The target is a KTSC domain-containing protein from Actinomycetota: MIDVRMVPVASSNLAEVGYEGGNLYVRFRSGGLYVYSGVPPATHAALMGAASKGSYLHRFVKLFHPCRRVG

The starting binder is a nanobody, numbered sequentially along its chain: QVQLQESGGGLVQPGGSLTLSCAASGYIDDVIVYGWFRQAPGKENEGVAAIDADTGETTYADSVKGRFTISRDNAKDTVYLRMNSLKPEDTAIYYCASDKDYGPPGNEFEYWGQGTQVTVSS

Computed backbone of the complex, before any changes:
Amino acid sequence: MIDVRMVPVASSNLAEVGYEGGNLYVRFRSGGLYVYSGVPPATHAALMGAASKGSYLHRFVKLFHPCRRVG
Amino acid sequence: QVQLQESGGGLVQPGGSLTLSCAASGYIDDVIVYGWFRQAPGKENEGVAAIDADTGETTYADSVKGRFTISRDNAKDTVYLRMNSLKPEDTAIYYCASDKDYGPPGNEFEYWGQGTQVTVSS
Repeated sequence: MIDVRMVPVASSNLAEVGYEGGNLYVRFRSGGLYVYSGVPPATHAALMGAASKGSYLHRFVKLFHPCRRVG
Repeated sequence: QVQLQESGGGLVQPGGSLTLSCAASGYIDDVIVYGWFRQAPGKENEGVAAIDADTGETTYADSVKGRFTISRDNAKDTVYLRMNSLKPEDTAIYYCASDKDYGPPGNEFEYWGQGTQVTVSS
């Protein structure tokens, strides 16, 4: 059970984003909820402010942070 | 569909330099990111560097900052990884990868090259 506030975002690939305690939660529009561990708060804030959240996710999150599917 | 072909790997002594190339072809207009990953023997695949296909913004793993430079030649649809001050720990198969905005969830890039071996040994 995921008890993290998820915020809808404007993106062709990402539906919702949440963040708690170094864990970045991403719900993709294709389905599935993934958590990326070890994500600094500054990275979360920069993702939420990015003009292209997909590009930012690839360059700063997908490249470096392990993830697991949780939903 | 995107095809990626790496080249430029080889054997080099510690402290040496190599430049890897990745030629991209196919339908690449929608690619948003190019990246380099590496896999050392017996280890998990790890991200090395990435470049935004539109803005040219770059990101590097801490282990390679100051030594490696990713760049892209838009006219030739080629991505480069210039590697300086090479160490034995940089020994790995290096993979070029790319993704479109509609790429897979998780931490997988959608398109991958076949890899090129870099060996740093005296």

Each effect described rests on a model's assessment of a predicted interface, so structures and outcomes alike are computed, not measured.

The first trial makes three substitutions in the binder, I51L in CDR2 and D99R and G103A in CDR3. The variant ranks worse. Neither it nor the starting nanobody can be placed reliably on the target, so no contacts explain the difference, and the start remains the working design.

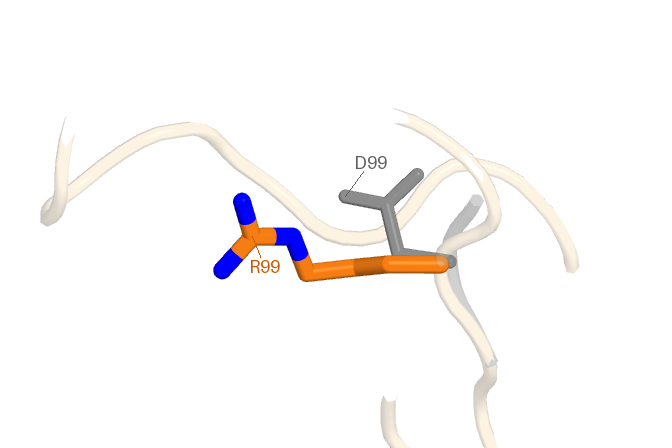
The binder's D99R site is shown with the old side chain gray and the new one orange; target residues, blue in the close-ups, are too distant to appear here. In every panel, a dashed line is a polar contact in that particular model; only those that persist from model to model count as bonds in the text.

Trial 2 tests D101E in CDR3, and predicted affinity is essentially unchanged. The side chain gains a methylene group and keeps its charge. The binding mode stays uncertain, and the substitution is not kept.

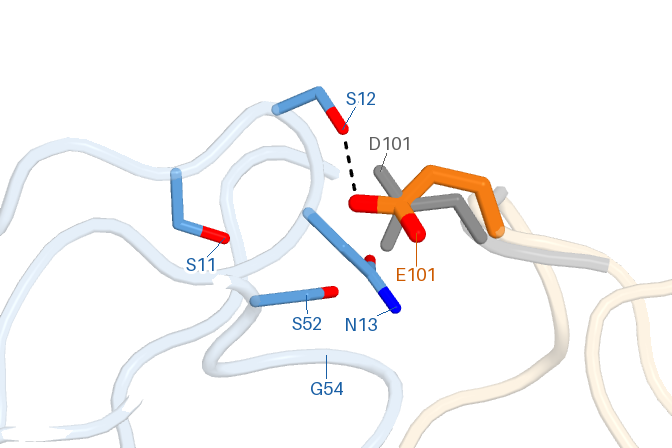
D101E is shown with target S11, S12, N13, S52 and G54.

Trial 3 alters each loop, with V33Q in CDR1, T59W in CDR2 and D101H in CDR3. Predicted affinity falls. Without a dependable model of the complex, the effects of the new amide, the bulky indole and the lost acid cannot be separated.

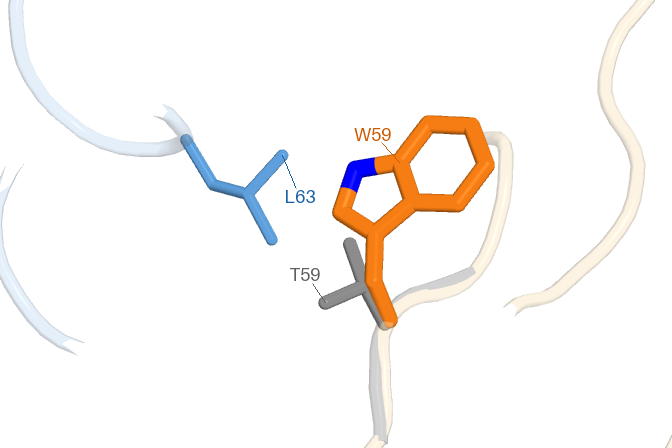
T59W is shown near target L63, with the old binder superposed on the new pose.

In trial 4, E57F and T59L in CDR2, together with G106K in CDR3, are predicted to diminish binding. One loop becomes more hydrophobic and the other gains a positive charge, but the nanobody still finds no clear orientation.

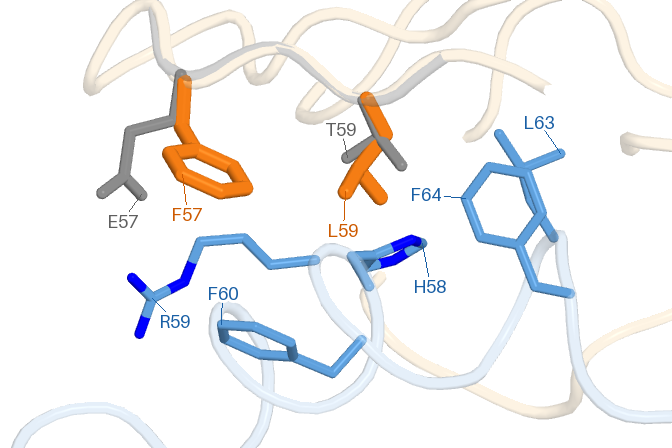
T59L and E57F are shown with target H58, R59, F60, L63 and F64.

Trial 5 combines I32L in CDR1, D52S in CDR2 and D99S in CDR3, and ranks worse. Two carboxylates give way to small hydroxyl groups, though the complex is too uncertain to show whether that is the cause.

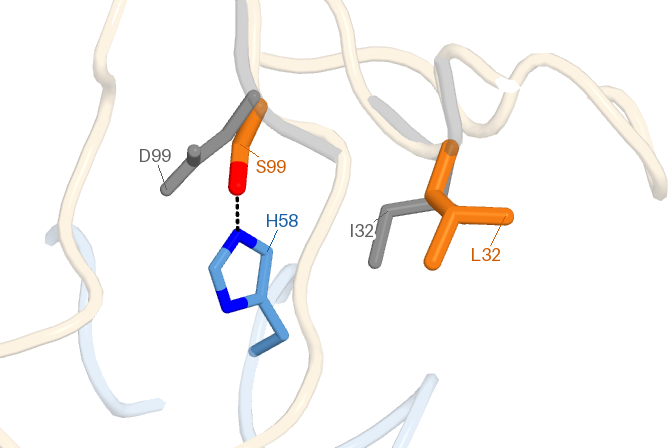
D99S and I32L are shown with target H58.

Trial 6 makes T59F alone, and predicted affinity falls. No contacts can be trusted here either, but the result belongs to a single substitution: in this background, an aromatic ring suits binder position 59 less well than threonine.

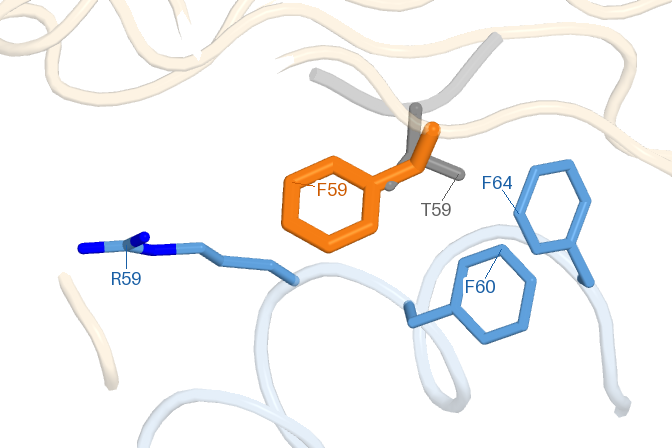
T59F is shown with target R59, F60 and F64.

Trial 7 places K100N, G106Q and F109T in CDR3. The set ranks worse. Three neutral polar side chains leave the docking unresolved, and the working design is still the starting sequence.

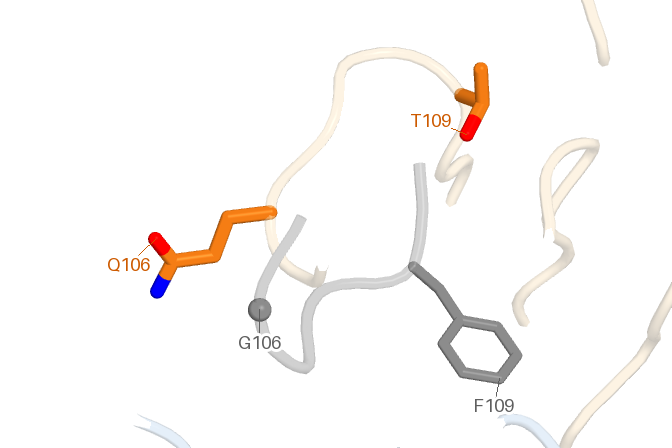
G106Q and F109T are shown, with no target residue near enough to draw.

Trial 8 introduces V33I in CDR1, T59S in CDR2 and P104R in CDR3, a combination predicted to boost binding. A credible complex now emerges around a helical part of the target. Binder I33 rests against target H58 and R59. Binder S59 hydrogen-bonds to the backbone of target R59 and lies against that residue and F60, while binder R104 uses its own backbone to bond with target K62.

Serine's small size may let its hydroxyl approach the target's main chain, and replacing proline frees both a backbone NH and the loop's geometry. No one substitution can be credited, however, and all three enter the working design.

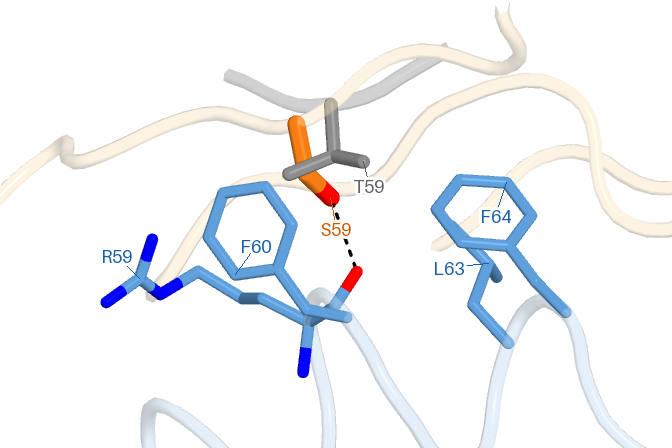
T59S is shown with target R59, F60, L63 and F64.

Trial 9 adds E57D in CDR2 and K100T and N107D in CDR3, and predicted affinity rises. The shorter acid at binder position 57 still touches target R59 but gives up its salt bridge. Position 100 has no lasting contact before or after. Binder N107 lay against target K62 and C67 and bonded to the backbone of H65, whereas D107 both touches target C67 and bonds to its backbone.

Elsewhere, binder A50 and the backbone of binder T58 engage target R59, and binder D99 forms a salt bridge with target K62. These scattered gains plausibly outweigh the lost ion pair. All three substitutions are carried forward.

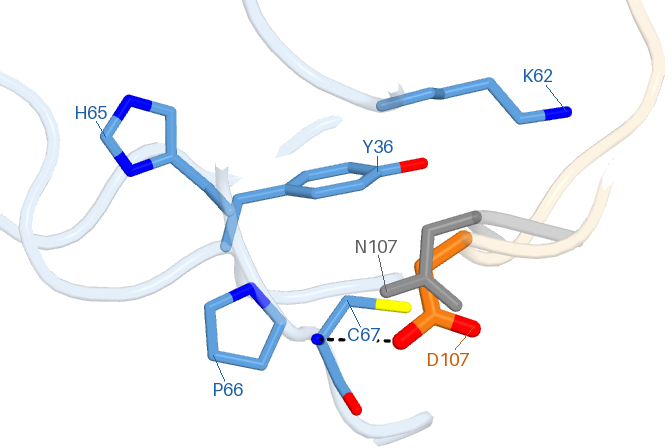
N107D is shown with target Y36, K62, H65, P66 and C67.

Trial 10 joins V31I and Y34M in the binder's CDR1 with the reversion S59T. It ranks far worse. Neither CDR1 position holds a steady contact in either form. Threonine 59 sits against target F60 and F64 without serine's hydrogen bond, and binder A50 and T58 also lose their contacts with target R59. The extra methyl group may displace this stretch of CDR2, although indirect effects from CDR1 remain possible.

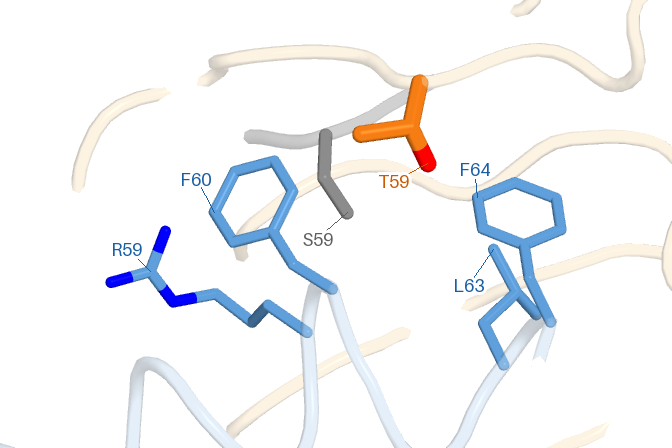
S59T is shown with target R59, F60, L63 and F64.

With D99Y, R104N and G106Q in CDR3, trial 11 sees predicted affinity fall steeply. In the working design, binder D99 hydrogen-bonds to target H58 and pairs with K62, while the backbones of binder R104 and G106 bond to target K62 and Y36, respectively. The variant has no reliable placement at all. Tyrosine cannot replace the acid's charge, which may account for part of the loss.

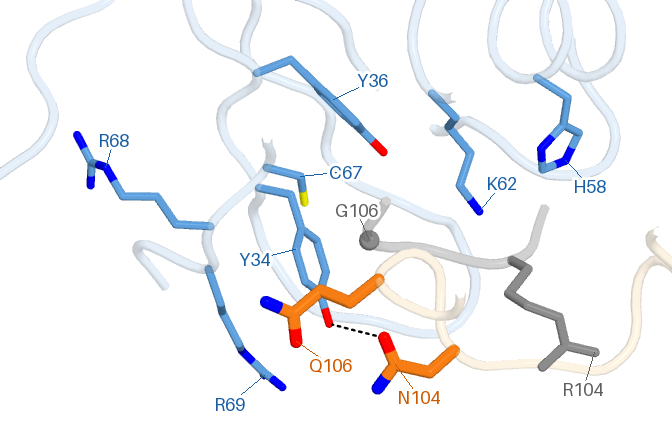
G106Q and R104N are shown with target residues including Y34, Y36, H58 and K62.

Trial 12, carrying D57P and S59G in CDR2 and E108L in CDR3, ranks worse. Proline preserves the contact with target R59, and binder residue 108 only grazes target K62 in either form. The clearest change is at binder position 59, where glycine has no hydroxyl to offer and merely brushes target R59, F60 and L63. Small size alone appears insufficient there.

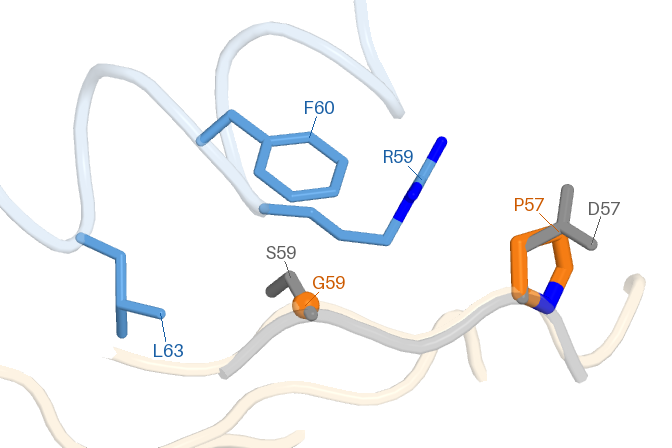
S59G and D57P are shown with target R59, F60 and L63.

Trial 13 tests G106Y by itself, which is predicted to diminish binding. The new ring meets target Y34, but the residue's backbone bond switches from target Y36 to K62. Binder P105 takes over the bond to target Y36, and binder D107 loses its bond to target C67. Glycine seems to permit a fit against the target's strands that is worth more than the added aromatic contact.

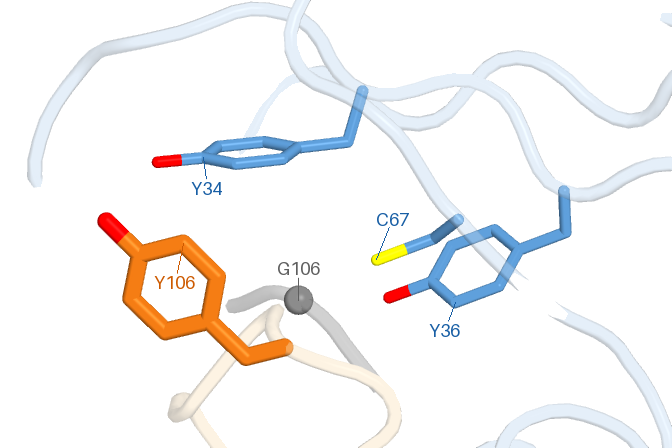
G106Y is shown with target Y34, Y36 and C67.

Trial 14 reverses a charge in CDR2 with D54K, and the variant ranks better. Neither side chain makes a persistent target contact, and the one gain lies elsewhere, where binder I32 settles against target H58. The contacts thus offer no direct explanation, though altered loop shape or longer-range electrostatics could contribute. D54K joins the working design.

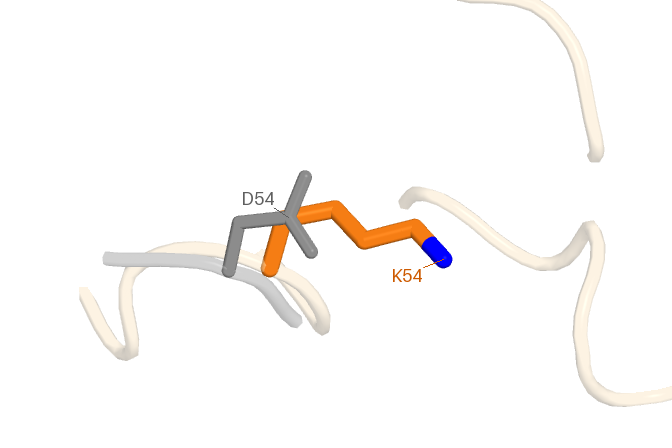
D54K is shown, with no target residue close enough to include.

In trial 15, the CDR3 substitution Y102N is predicted to diminish binding sharply. The tyrosine lay across target G54 and S55, with its backbone bonded to H58, whereas asparagine only skims target S12. Binder E108 and F109 gain contacts, but binder I32 loses target H58 and binder T58 loses its bond to target R59. A broad ring can lie close to a helix where the side chains are small, and removing it apparently unsettles all three loops.

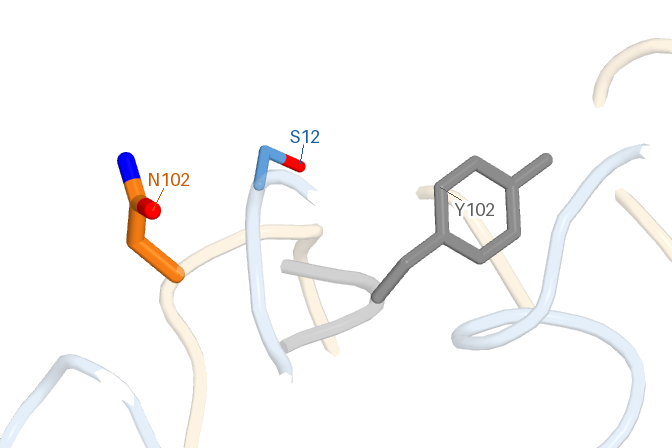
Y102N is shown near target S12, with the old binder superposed on the new pose.

Trial 16 makes I32L in CDR1 with G103N and P105A in CDR3, and ranks far worse. Leucine keeps the contact with target H58, and position 103 touches the target only lightly in either form. Binder P105 had rested on target F28 and Y34, aromatic partners well suited to a proline ring, and alanine exchanges them for a backbone bond to target K62. Binder Y102 and D107 also lose their hydrogen bonds, suggesting a wider shift in CDR3.

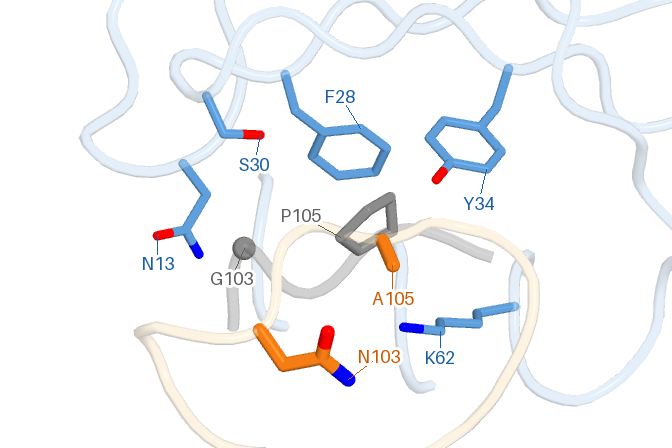
P105A and G103N are shown with target N13, F28, S30, Y34 and K62.

Trial 17 brings D101S, G103N and F109L into CDR3. Predicted affinity falls by a large margin, which the contacts only partly explain. Binder S101 retains the backbone bond to target H58, L109 still meets target K62, and N103 even gains packing with target N13 and a bond to S30. However, binder Y102 again loses its bond to target H58. Both trials containing G103N share this loss, hinting that the glycine helps position its neighbour, though neither isolates it.

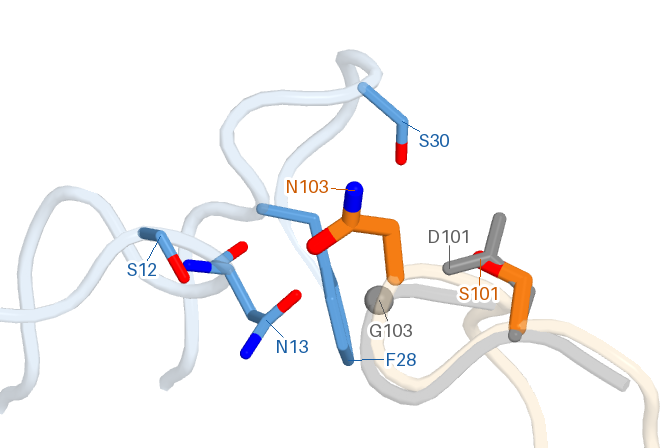
G103N and D101S are shown with target S12, N13, F28 and S30.

Trial 18 spreads I33V, D52Y and R104S over the three loops and ranks far worse. Previously, binder I33 pressed against target H58 and R59, and binder D52 hydrogen-bonded to target S55. Binder R104 bonded through its backbone to target K62, despite bringing two positive charges close together. Serine removes that charge, yet the variant has no dependable binding mode, perhaps because of reduced packing at position 33 or crowding at 52.

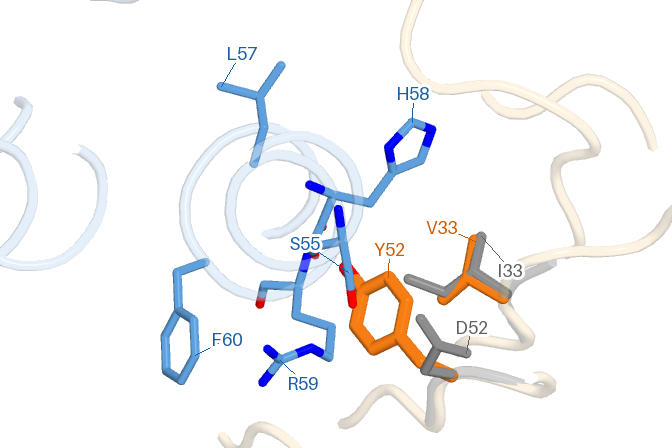
D52Y and I33V are shown with target S55, L57, H58, R59 and F60, with the variant superposed on the earlier pose.

In trial 19, T58R in CDR2 with Y102D and G106N in CDR3 is predicted to diminish binding greatly. The original residues made backbone hydrogen bonds to target R59, H58 and Y36, respectively, and the variant no longer docks convincingly. This agrees with the single substitutions at binder positions 102 and 106, but leaves the effect of T58R unknown.

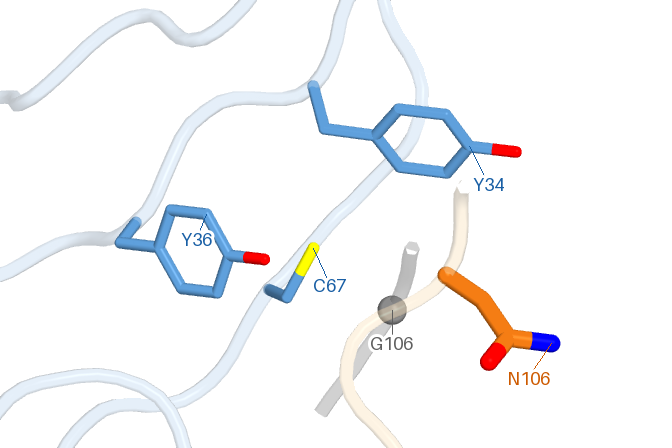
G106N is shown with target Y34, Y36 and C67.

The best design overall is that of trial 14, carrying V33I, D54K, E57D, T59S, K100T, P104R and N107D. It ranks far better than the start, and its interface is predicted with moderate confidence.

Its sequence is: QVQLQESGGGLVQPGGSLTLSCAASGYIDDVIIYGWFRQAPGKENEGVAAIDAKTGDTSYADSVKGRFTISRDNAKDTVYLRMNSLKPEDTAIYYCASDTDYGRPGDEFEYWGQGTQVTVSS

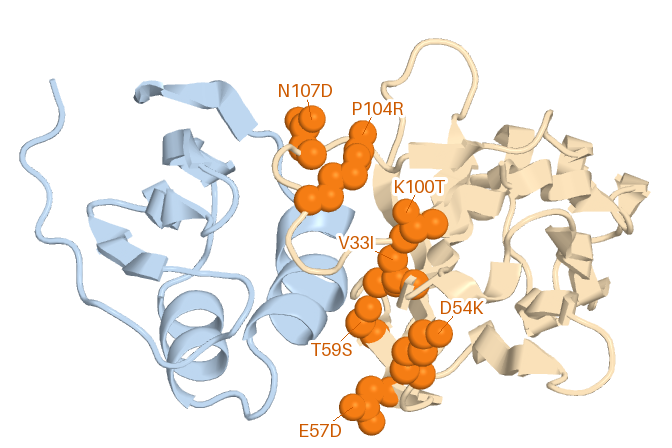
The whole final complex is shown with the target pale blue, the binder pale orange and the side chains that differ from the start as orange spheres.

The predictions favor a binder that grips the target's helical residues H58, R59 and K62 while laying CDR3 against the neighbouring strands. On the helical side, the best-supported choices are tyrosine at binder position 102, covering target G54 and S55, and serine at 59, small but able to bond to the target backbone. In the modelled complex, the binder's isoleucines at 32 and 33 supply hydrophobic packing, its aspartate at 99 links target H58 and K62, and its aspartate at 52 bonds to target S55. Framework residues F37 and A61 cover target L63 and F64, though neither was varied.

Toward the strands, the favored binder has glycine at 106 and, on evidence from combined substitutions only, glycine at 103, proline at 105 and aspartate at 107. Away from direct contact, lysine is preferred to aspartate at binder position 54. The predictions argue against enlarging or removing the side chain at 59, replacing the ring at 102 with a small polar group, or giving side chains to the CDR3 glycines. Much of this interface is made by backbone hydrogen bonds, and a new side-chain contact appears to be a poor trade for the loop shape that supports them.